# Side-chain swaps in a nanobody against a CNP1-like protein

The starting design was a 114-residue nanobody, modelled against a largely helical patch near the C-terminus of a CNP1-like family protein from an unclassified Azonexus.

Target sequence: MTNLGRRLIVAALLAYAGVVHVFAEDDEDYRPGGWQEEEVVFPPMPEEKNLKGFFVSAAVDNRYAVDLASISVGKDGVVRYVLVVDTPGGSRNVTYEGMRCETKEKRLYATGRRDGRWVSSRNVDWERIVDTPPRRQHAALFLEYFCPGATLVLDAEEARNALIQGVHPLNRMR

Starting nanobody: QVQLVESGGGLVQAGGSLRLSCAASGSIFPHGVMGWYRQAPGKQRELVAAIARSGRAGYADSVKGRFTLSRDNAKNTVYLQMNSLKPEDTAVYYCNVPQNRNYWGQGTQVTVSS

Residues are numbered sequentially along each chain. In the binder's CDR1, His31 lay against target Glu157 and Val33 against Pro169, while framework Leu47 met target Arg172 and Met173. In CDR2, Arg53 rested on target Leu154 and formed a salt bridge with Asp155, and Arg56 hydrogen-bonded to the target backbone at Pro148. In CDR3, Pro98 sat against target Gln165 and Pro169, and Gln99 made a backbone hydrogen bond to Gln165.

All structures and binding outcomes were computed rather than measured. Each step was made on, and compared with, the best design so far, termed the baseline.

## P98T

P98T was predicted to render the binder far less potent. Binder Pro98 had rested on target Gln165 and Pro169, and the variant could not be placed reliably. The proline ring may have supplied both a nonpolar contact and a restraint on CDR3.

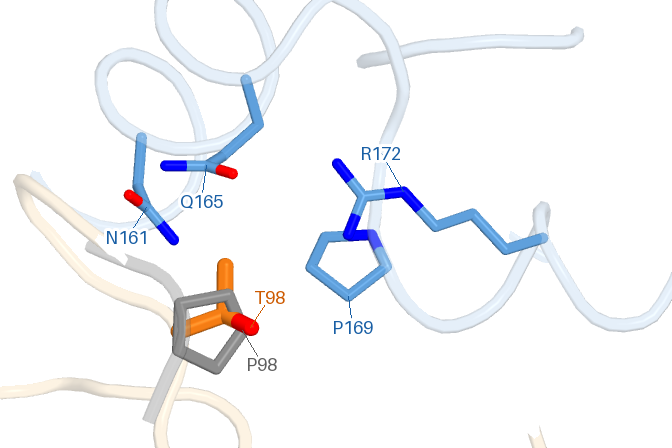
P98T beside target Gln165 and Pro169, with the old side chain gray, the new one orange and target residues blue. Dashes in these pictures mark polar contacts in a single prediction; the text goes by what most predictions agree on, which may be fewer bonds.

## I28L

I28L was likely neutral for predicted binding and was not kept. Binder Ile28 only grazed target Glu157, and leucine made no persistent contact, consistent with a peripheral position. A new backbone hydrogen bond from binder Pro98 to target Asn161 brought no evident benefit.

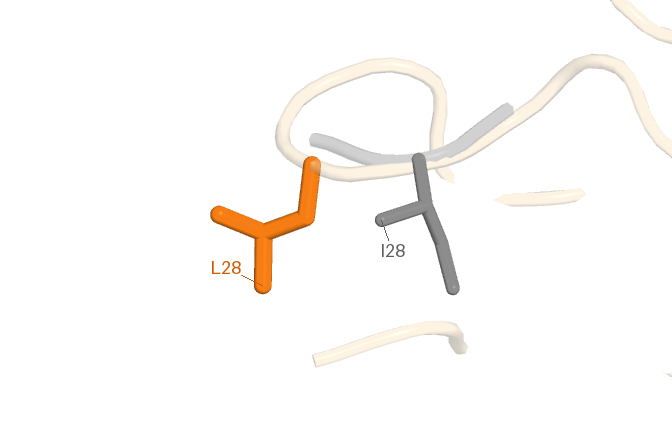
I28L, with the old binder laid onto the new pose and no target residue near enough to draw.

## H31Y+P98Y+N102D

H31Y+P98Y+N102D sent predicted binding sharply down. Binder His31 had met target Glu157, Pro98 had met Gln165 and Pro169, and Asn102 had skimmed Gln165. No dependable complex emerged. Losing the proline again was a plausible cause, although the swaps were not separated.

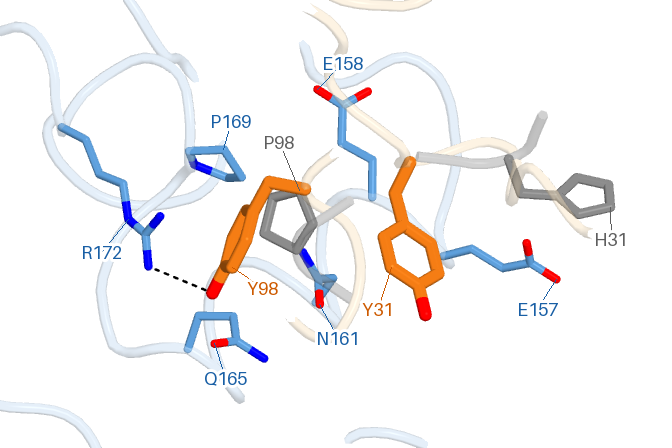
P98Y and H31Y with target Glu157, Gln165 and Pro169.

## R53S+S54H+R101E

Following R53S+S54H+R101E, the binder was expected to bind much more weakly, and its placement became uncertain. Serine could not reproduce the salt bridge from binder Arg53 to target Asp155, whereas Ser54 and Arg101 had made only marginal contacts. Shedding positive charge may have been costly near this acidic stretch of the target.

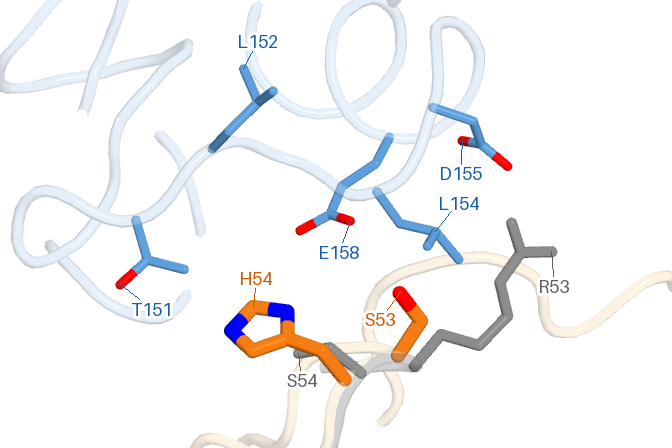
R53S and S54H near target Leu154, Asp155 and Glu158.

## A50I+S54G+R101K

A50I+S54G+R101K was predicted to make the binder far more potent, and the variant became the baseline. Binder Ala50 had scarcely reached target Leu170 and Met173, whereas Ile50 nestled against both and against Pro169, a nonpolar surface suited to a larger aliphatic side chain. Binder Gly54 and Lys101 remained marginal.

Elsewhere, binder Ala52 gained contact with target Leu170 and Arg53 settled against Asp155 and Glu158, while His31 left Glu157. The contacts pointed to Ile50, but this step alone could not assign credit.

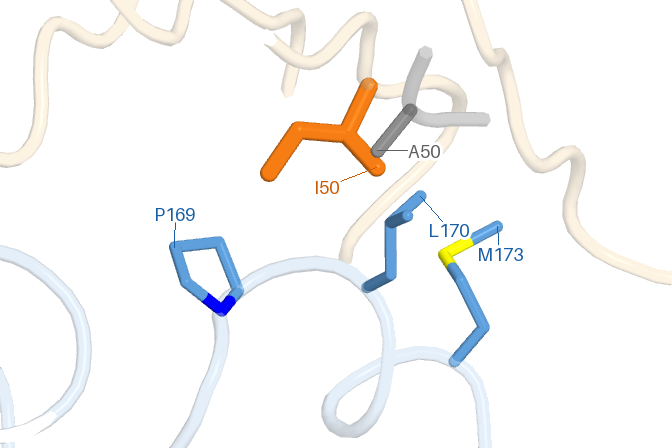
A50I with target Pro169, Leu170 and Met173.

## K101Y

K101Y was likely very detrimental to binding, according to the prediction. Binder Lys101 had only brushed target Gln165, yet tyrosine left no credible arrangement of the complex. The contacts did not explain so large a loss.

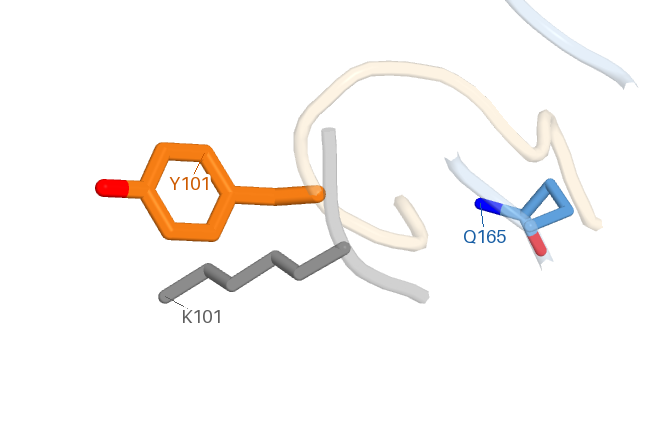
K101Y beside target Gln165.

## F29S+P30I+N100F

With F29S+P30I+N100F, computed binding fell far below the baseline. Binder Phe29 had leaned on target Glu157, with Pro30 and Asn100 at the fringes of Glu157 and Ile164, respectively. The variant had no trustworthy pose, perhaps through loss of the aromatic contact or altered loop shapes.

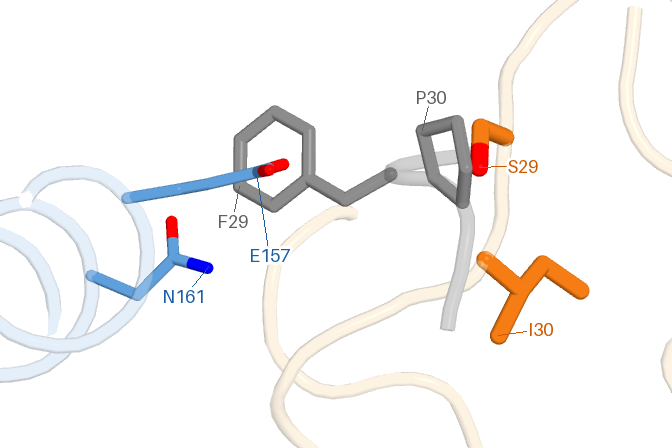
F29S and P30I near target Glu157 and Asn161.

## Q99F

Following Q99F, the binder was predicted to bind about as strongly as before, and the baseline stood. Binder residue 99 traded its backbone hydrogen bond to target Gln165 for packing against Glu157 and Asn161. Binder Asn100 gained backbone hydrogen bonds to Asn161 and Gln165, but Arg53 and Arg56 lost some packing, so the changes may have cancelled.

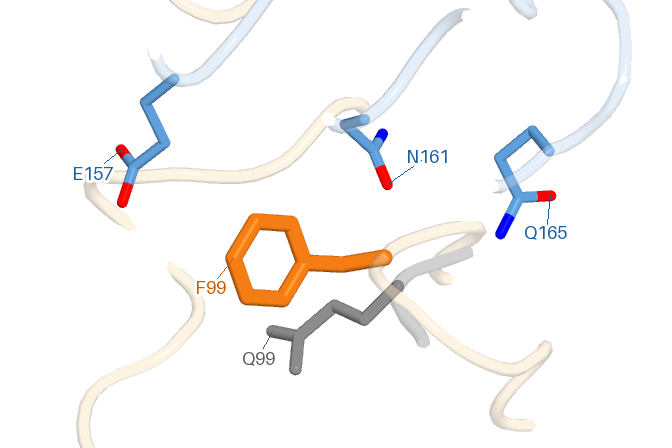
Q99F with target Glu157, Asn161 and Gln165.

## I50A

The reversion I50A rendered the modelled binder far less potent. Alanine lost the close fit against target Pro169, Leu170 and Met173, and the added contacts of binder Ala52 and Arg53 disappeared, although His31 regained target Glu157. Because Gly54 and Lys101 remained, this step isolated Ile50 as a major contributor to the earlier gain, and it was retained.

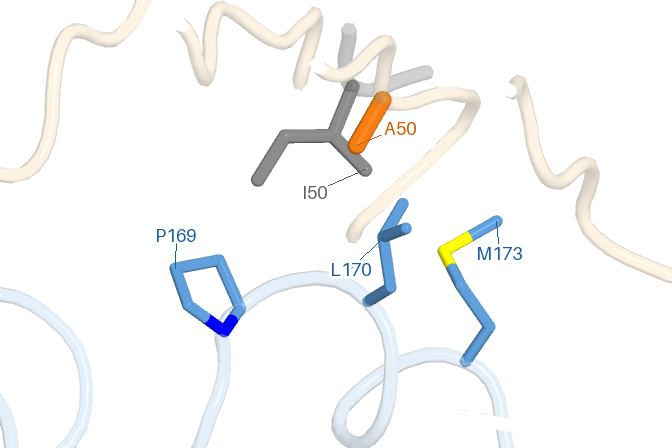
I50A with target Pro169, Leu170 and Met173.

## Y59V

Y59V was predicted to be neutral for binding and was not adopted. Tyrosine and valine alike only skimmed target Met173, suggesting that the ring added little to the interface.

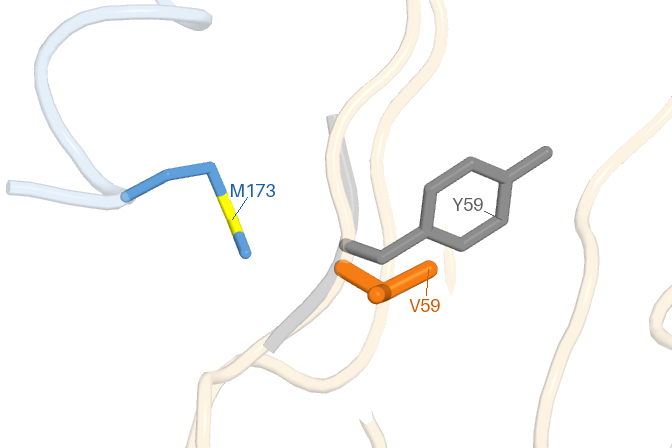
Y59V beside target Met173.

## V33T

V33T moved predicted binding up and was carried into the baseline. Both valine and threonine lay against target Pro169. Threonine keeps the branched shape while adding a hydroxyl, which might suit a partly polar environment, but no new hydrogen bond appeared to explain the gain.

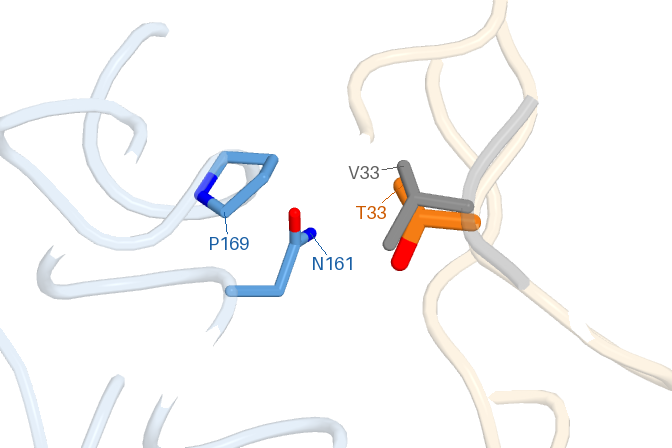
V33T with target Asn161 and Pro169.

## Q99F on the Thr33 baseline

Following Q99F, this binder was expected to bind more weakly. The backbone hydrogen bond to target Gln165 was again lost, but binder Phe99 now met only Asn161, and Asn100 gained no compensating bonds. That difference may explain why a previously neutral swap now carried a cost.

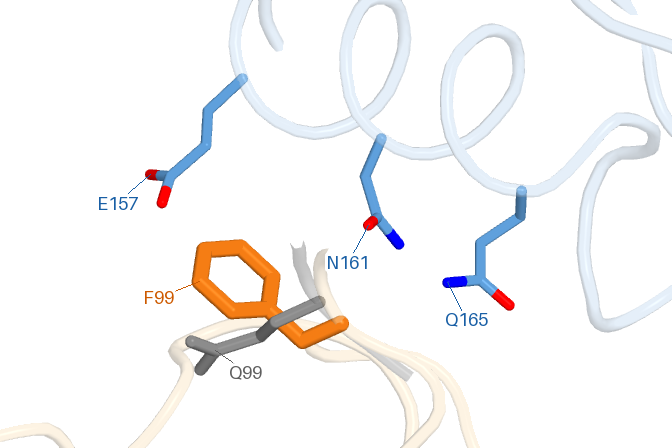
Q99F near target Glu157, Asn161 and Gln165.

## G58S+Y59F+N102Y

G58S+Y59F+N102Y was predicted to leave the binder much less potent, with no well-defined pose. Binder Gly58 and Tyr59 had lain at the edge of target Met173, while Asn102 hydrogen-bonded to Gln165 in this baseline. Losing either that amide or the backbone freedom of glycine could have contributed.

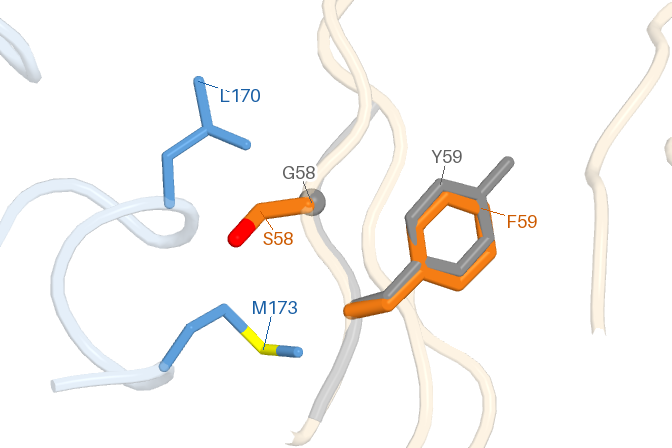
G58S and Y59F near target Leu170 and Met173, with the variant laid onto the earlier pose.

## A52M+Q99F+K101Y

A52M+Q99F+K101Y was likely highly detrimental to modelled binding. Binder Met52 reached beyond alanine's partner, target Leu170, to Glu158, His168 and Pro169. Binder Phe99 exchanged the hydrogen bond for packing against target Gln165, Pro169 and Arg172, while Tyr101 found no lasting partner.

Although binder His31 gained target Asn161, binder Phe29, Thr33 and Leu47 lost their contacts with Glu157, Pro169 and Arg172, respectively. The added bulk may have displaced better-fitting interactions.

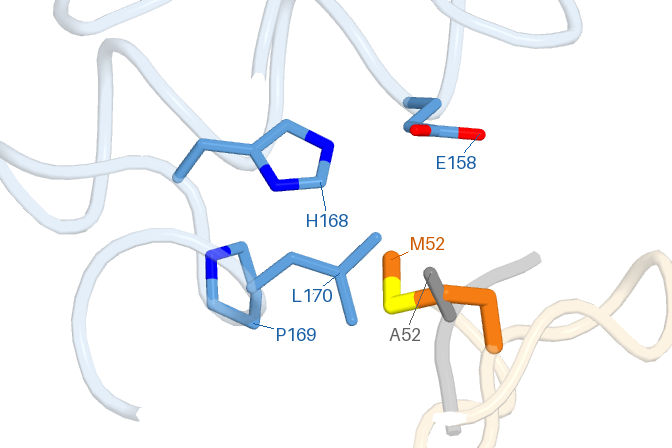
A52M with target Glu158, His168, Pro169 and Leu170.

## G58E+Q99F+K101Y

G58E+Q99F+K101Y brought predicted binding down. The binder adopted a different pose, in which Glu58 lay against target Met173 and Arg174, where glycine had made little contact. Binder Phe99 lost the bond to target Gln165 and lodged among residues including Asn161, His168 and Pro169, while Tyr101 stayed marginal. The new contacts apparently did not repay the rearrangement.

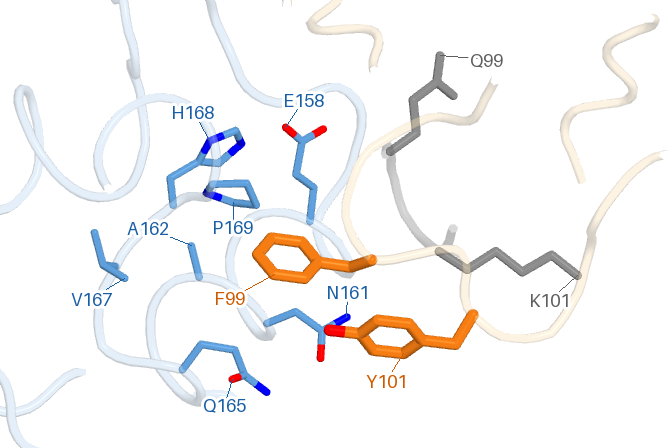
Q99F and K101Y near target Asn161, Gln165 and Pro169, with the old binder laid onto the new pose.

## Q99F+N100S+K101Y

Following Q99F+N100S+K101Y, the binder was predicted to bind far more weakly. Its pose again changed. Binder Phe99 lay along the target from Glu158 to Pro169, with a backbone hydrogen bond to Asn161 instead of Gln165. Binder Ser100 grazed Glu157 rather than Ile164, and Tyr101 had no stable contact. Extensive aromatic packing evidently did not ensure a better overall fit.

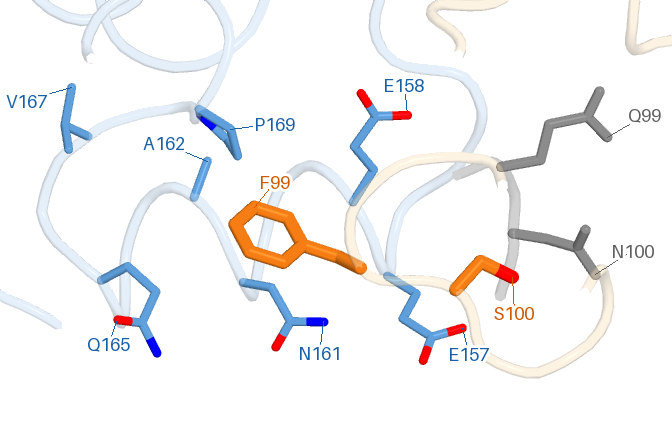
Q99F and N100S near target Glu157, Asn161 and Gln165, with the old binder laid onto the new pose.

## The design carrying V33T+A50I+S54G+R101K

The best design overall carried V33T+A50I+S54G+R101K. It was predicted to bind far better than the starting nanobody, with moderate confidence in the modelled interface.

Final sequence: QVQLVESGGGLVQAGGSLRLSCAASGSIFPHGTMGWYRQAPGKQRELVAIIARGGRAGYADSVKGRFTLSRDNAKNTVYLQMNSLKPEDTAVYYCNVPQNKNYWGQGTQVTVSS

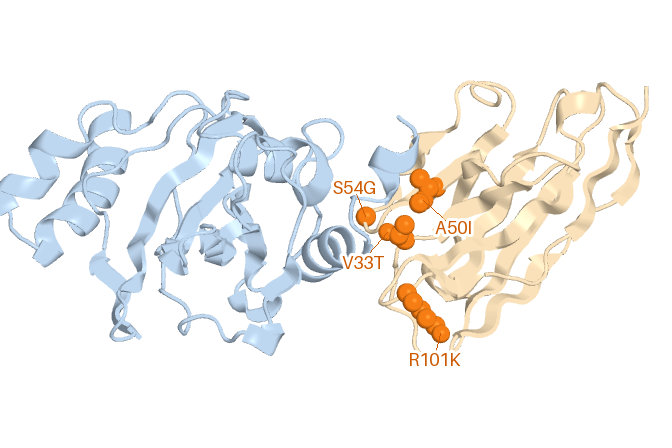
The final complex, with the target pale blue, the binder pale orange and side chains that differ from the start as orange spheres.

The predictions favored a binder that covered the target's nonpolar Pro169, Leu170 and Met173 with a branched hydrophobic isoleucine at position 50, flanked by Leu47, a small Ala52 and threonine in preference to valine at 33. Around this centre, they favored retaining binder Arg53 opposite target Asp155, Arg56 at the Pro148 backbone, aromatic Phe29 on Glu157, and Pro98, Gln99 and Asn102 around Gln165. Support for the arginines, Phe29, Leu47, Ala52 and Asn102 came only from contacts or combined swaps.

Binder positions 28 and 59 tolerated the single swaps tried. The predictions argued against shrinking Ile50, replacing Pro98, or adding aromatic bulk to CDR3, where Phe99 was neutral at best and every variant with Tyr101 fell below its baseline.